Researcher: A tyrosine stands among the aliphatic side chains of the last helix in our target, ATPase V from Lactobacillales, and a minibinder is modelled against it.

The target sequence: MATIKQLTEEVYKEVRSENEAKLDHAKATFEKDISDAKEQSQAKWQKQKEKAERDYHDNLERQKQSYSNQLNQDLLAKKQELIQQAFKEAQLALSQLGQADFVSMLDQALSAIPQAENTQIVVGELSQKQLDQEAKLSLQEKYPHIRFSQDPLRGHGGVVIEQETMNYDLTFDQLIREQEDHLSVYVAKQLND

The starting binder: SPPDEVKRRVYRRMGEIVLENKKSLSPSAFLVLLALFAYATGSPEAEEAFREAWREYKEERRR

How are variants judged?

Modeller: Every outcome rests on scoring the interface of a predicted structure, so both are computed, not measured. Each variant is built from and compared with the reference, the best design so far. Residue numbers up to 63 here are the binder's, and higher ones are the target's.

Researcher: What does P2V/P3F/A29G/F50S do?

Modeller: Computed binding is essentially unchanged, so the start remains the reference. V2 and F3 both reach target Y168, while G29 mostly lets go of E89. S50 trades packing against Y186 and Q190 for a hydrogen bond to Y186. Gains and losses may cancel.

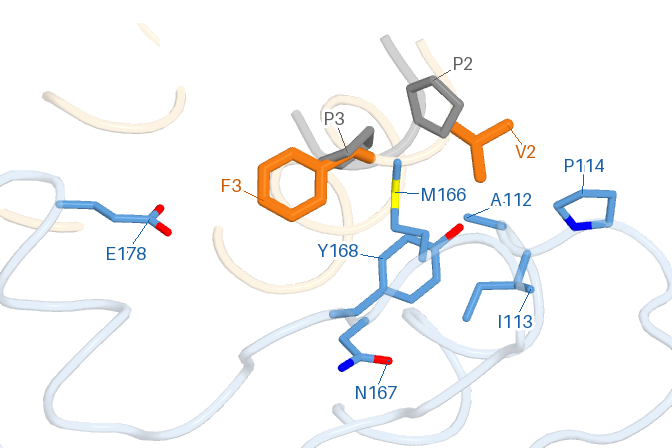
P3F and P2V near target P114, M166 and Y168, with old side chains gray, new ones orange and target residues blue. In every panel, a dashed line is a polar contact in that particular model; the description keeps to bonds found in a majority of the models.

Researcher: And Y11W/M14I/A35G/E47F?

Modeller: This is a better predicted binder and becomes the reference. W11 gives up a hydrogen bond to the target's L175 backbone but lies against both L175 and I176, a nonpolar patch that plausibly suits the larger ring. I14 keeps L94 and M105, G35 leaves Y186, and F47 has no consistent contact. No single mutation can take the credit.

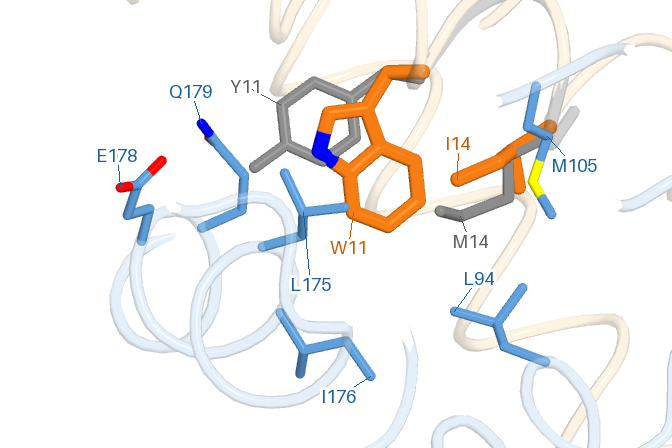
Y11W and M14I with target L94, M105, L175 and I176.

Researcher: How does S1Y/I17R fare?

Modeller: Computed binding goes down sharply. Y1 adds a backbone hydrogen bond with target A112. R17 forms a salt bridge with D101, but binder R13 loses its own, and the isoleucine's packing against L97 and M105 disappears. The new charge probably cannot repay that hydrophobic loss.

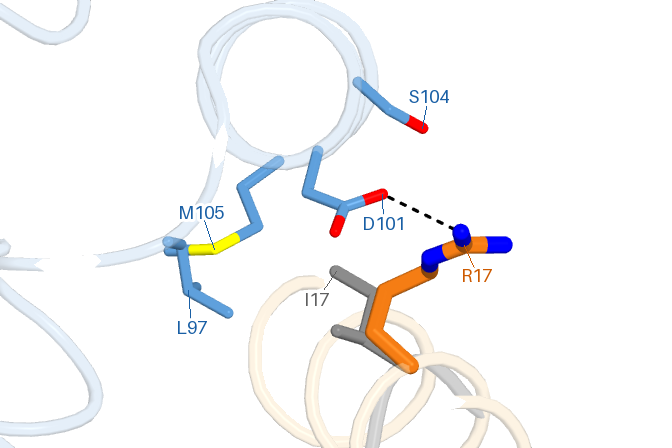
I17R beside target L97, D101 and M105.

Researcher: What about R13E/V32A/Y39W/R51T?

Modeller: It is inferior by the score. E13 still hydrogen-bonds to target S104, but an acid cannot form the salt bridge with D101. The small A32 keeps A86 while losing F87, A90 and L183, and W39 also loses L183. Position 51 only grazes Y186 either way.

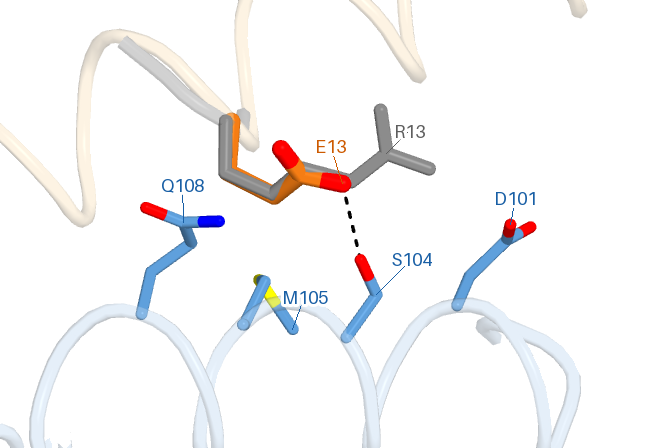
R13E among target D101, S104, M105 and Q108.

Researcher: Where does S28T/V32Q/L36F/K58R land?

Modeller: The calculation disfavors it. T28 settles against target A86, F36 adds F87, and R58 preserves the hydrogen bond to Q190. However, Q32 loses F87, A90 and L183, just as alanine does, which suggests that this spot needs valine's nonpolar bulk.

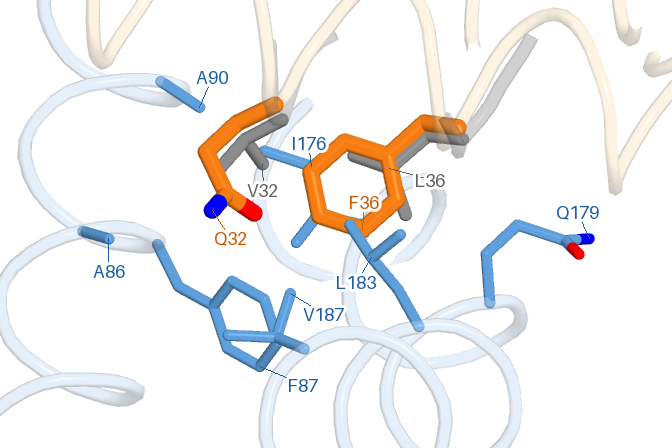
L36F and V32Q with target A86, F87, I176 and L183.

Researcher: What happens with S28T/Y39M?

Modeller: Computed binding goes up, and both mutations enter the reference. T28 rests against target A86 and E89, which serine only brushes. M39 keeps H182 and L183 and adds Q179 and Y186, perhaps because a flexible chain follows this helix better than a ring. Binder F47 also gains Y186, and F50 gains V187 and L191. The two mutations' shares cannot be separated.

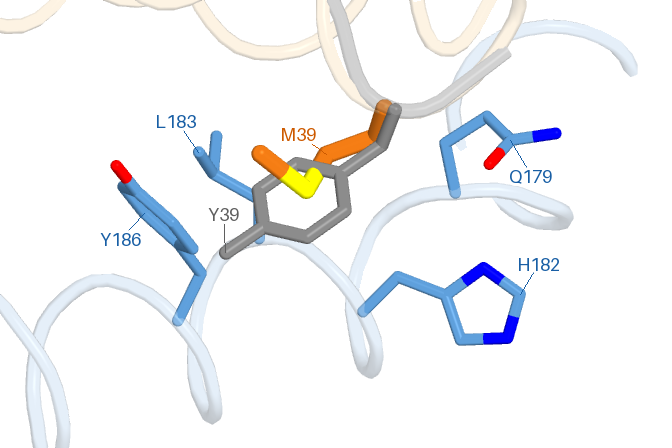
Y39M against target Q179, H182, L183 and Y186.

Researcher: And I14R/A29M?

Modeller: By the model, it is far less likely to bind. Its placement is too uncertain to read new contacts. In the reference, I14 sits against target L94 and M105, where burying a charge would probably be costly, though M29 might also crowd the surface near E89.

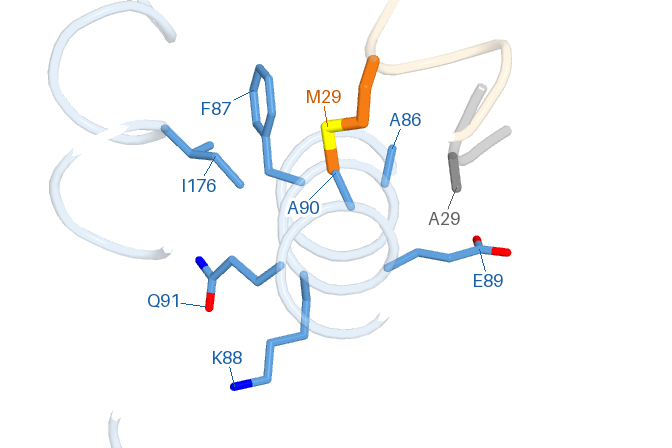
A29M near target E89 and A90, with the variant overlaid on the reference's pose.

Researcher: How does V10M/T28Y/M39H/A40H compare?

Modeller: It is a much poorer predicted binder. M10 exchanges target A109 for M105, L170 and L175, while Y28 keeps threonine's partners. H39 and H40 hydrogen-bond to H182 and Q179 respectively, but position 39 no longer covers Q179, L183 or Y186. Polar bonds may be a poor substitute for that packing.

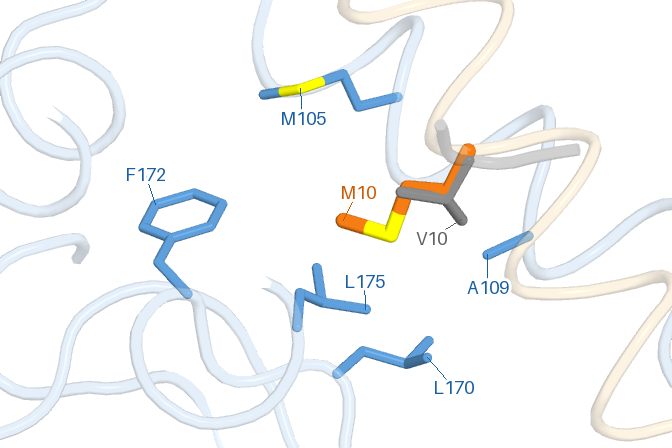
V10M among target M105, A109, L170 and L175.

Researcher: What comes of T28W/R51L?

Modeller: The calculation strongly disfavors it. W28 keeps target A86 but swaps E89 for V187, and binder S26 loses its hydrogen bond to E89. L51 cannot make arginine's hydrogen bond to Y186. Either the added bulk or the missing polar group could be responsible.

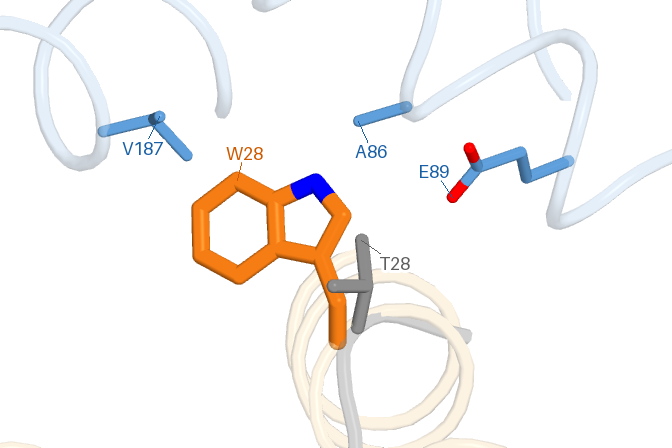
T28W with target A86, E89 and V187.

Researcher: What about R9L/V10P/I17A/W54V?

Modeller: Computed binding falls steeply. L9 loses the hydrogen bond to target S111, A17 falls short of L97 and M105, and V54 touches Q190 instead of V187, L191 and D193. P10 still meets A109, but proline lacks a backbone amide hydrogen and may destabilize the binder's first helix.

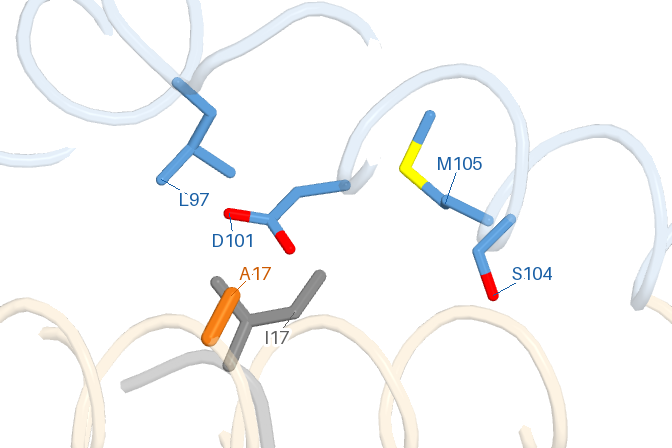
I17A beside target L97, D101 and M105.

Researcher: And E20R/F30Y/G35A/M39F?

Modeller: This variant is less likely to bind, by the model. R20 gains a salt bridge with target D101, A35 meets L183, and position 30 stays off the interface. F39 retains L183 and Y186 but loses Q179 and H182, again suggesting that a rigid ring fits less well than methionine.

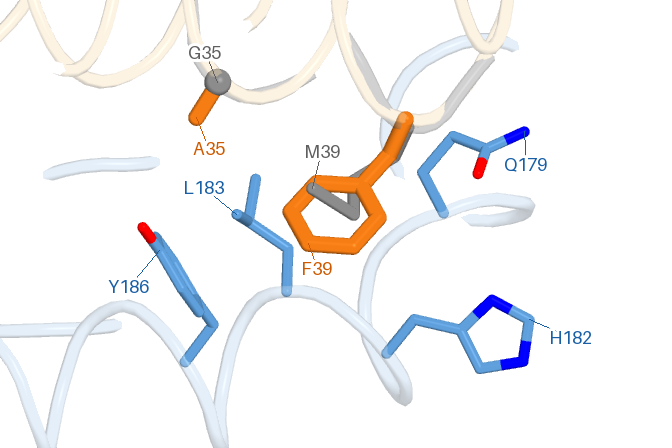
M39F and G35A with target Q179, H182, L183 and Y186.

Researcher: What does L25M/A40L do?

Modeller: By the score, it is inferior. Position 25 only skims the target in either form. A40 sits against target Q179, whereas the larger leucine hardly engages it, and binder F50 loses L191. Space may be limited at 40, but these contacts explain little.

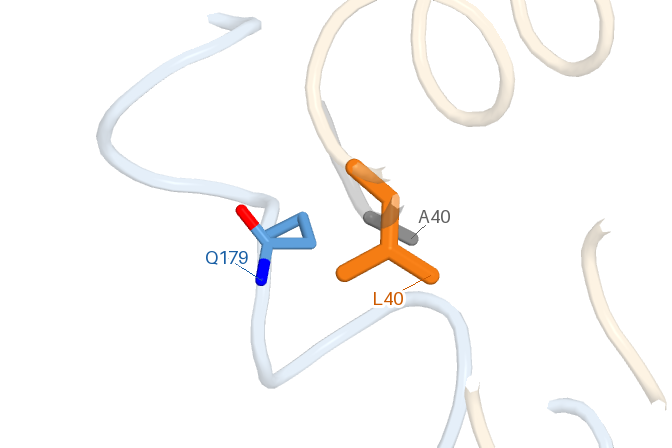
A40L next to target Q179.

Researcher: How about L36Q/A40R?

Modeller: Computed binding goes down. Q36 hydrogen-bonds to the target's I176 backbone but loses F87, and R40 makes only glancing contact with E178 and Q179. An amide probably suits the hydrophobic surroundings of position 36 less well than leucine.

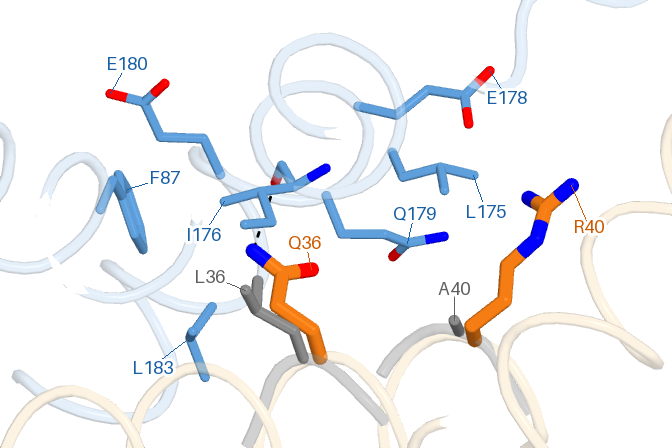
L36Q and A40R with target F87, I176, Q179 and L183.

Researcher: Where does P3I/R9N/A40L/F50L stand?

Modeller: It is far inferior by the score. I3 keeps target M166 and Y168, but N9 loses S111 and A112, and L40 again loosens from Q179. L50 holds only Y186, where phenylalanine also covers L183, V187 and L191. Several losses probably add up.

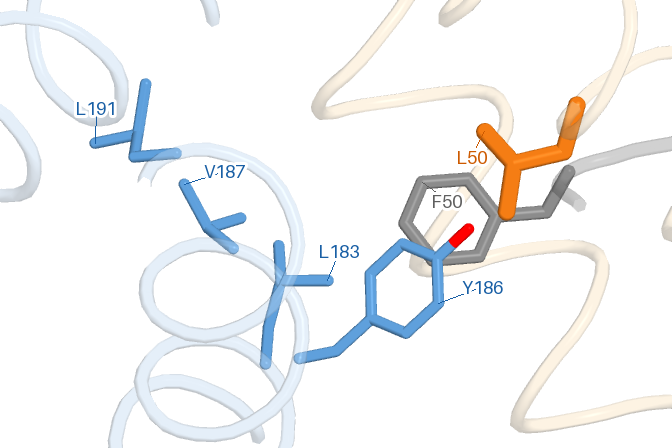
F50L facing target L183, Y186, V187 and L191.

Researcher: And R13P/W54L?

Modeller: The result is a poorer predicted binder. P13 stays against target M105 and Q108 but forfeits the D101 salt bridge and S104 hydrogen bond, and it may distort its helix. L54, like valine, meets Q190 in place of tryptophan's broader patch.

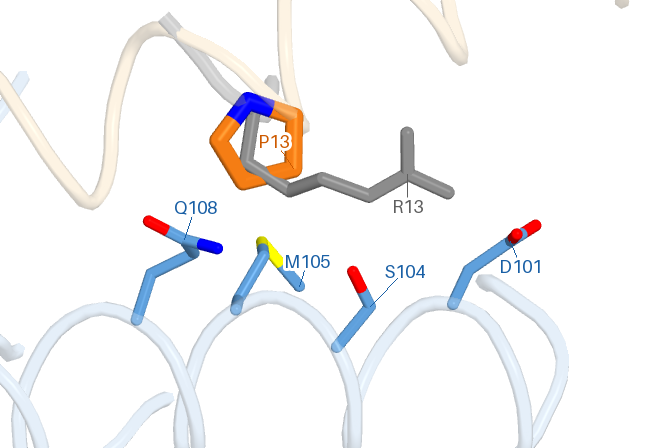
R13P among target D101, S104, M105 and Q108.

Researcher: What happens with L36E/M39R?

Modeller: The pair is disfavored by the calculation. E36 keeps only target I176. R39 hydrogen-bonds to H182 but leaves Q179, L183 and Y186, and it brings its positive charge near R177. Both positions seem to prefer nonpolar side chains.

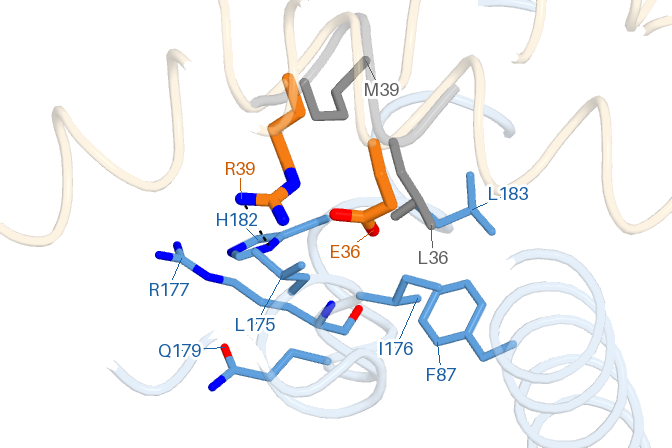
L36E and M39R with target I176, R177, H182 and L183.

Researcher: How does V10T/W11L/M39D/F50W fare?

Modeller: The model makes it much less likely to bind. T10 shifts from target A109 to M105, L11 loses I176, and D39 contacts only H182. W50, despite its size, touches only Y186, so shape may matter more than bulk there.

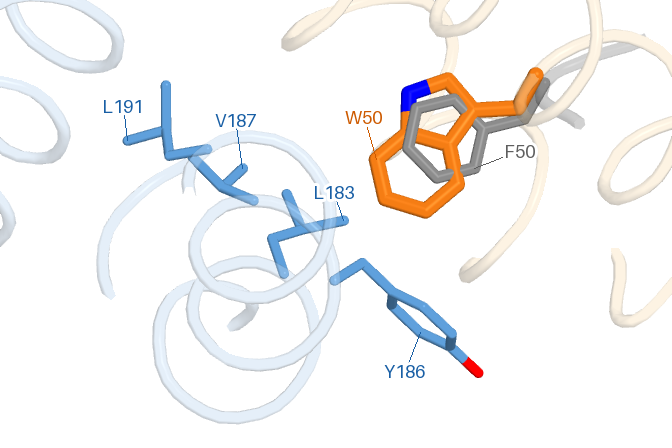
F50W facing target L183, Y186, V187 and L191.

Researcher: Which design is best overall?

Modeller: The one carrying Y11W/M14I/S28T/A35G/Y39M/E47F. It is a far better predicted binder than the start, and its interface is modelled with confidence.

Its sequence: SPPDEVKRRVWRRIGEIVLENKKSLSPTAFLVLLGLFAMATGSPEAFEAFREAWREYKEERRR

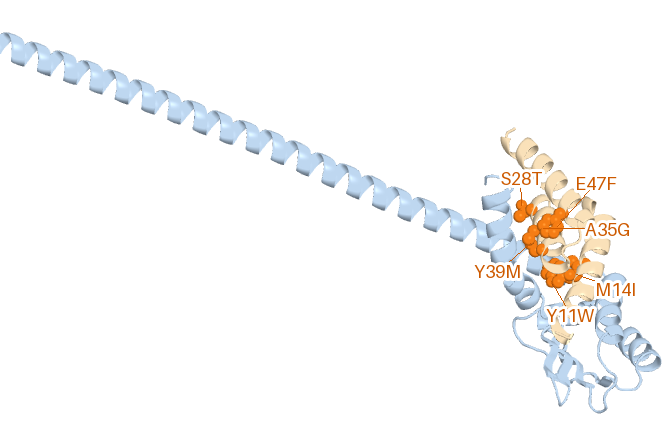
The whole final complex, with the target pale blue, the binder pale orange and side chains that differ from the start as orange spheres.

Researcher: So what does this target want from a binder?

Modeller: The predictions favor broad nonpolar packing with polar links at its edges, although grouped mutations make each preference an inference. On the binder's first helix, that means V6 near target A109 and Y168, a large ring at 11 over L175 and I176, and aliphatic residues at 14 and 17 around M105. Arginines at 9 and 13 supply links to S111 and D101.

On the second helix, the favored set is compact T28, nonpolar V32 and L36 around target F87, flexible M39 along Q179 to Y186, and small A40. On the third, F50 and W54 cover V187 and L191 while R51 hydrogen-bonds to Y186. Serine at 50 appears tolerated in the starting design, where F50 covers less.

The predictions argue against prolines within the first helix, charges at 14 or 17, polar residues at 32, 36 or 39, and bulky ones at 28 or 40. Here a new hydrogen bond or salt bridge seldom appears to make up for lost hydrophobic packing.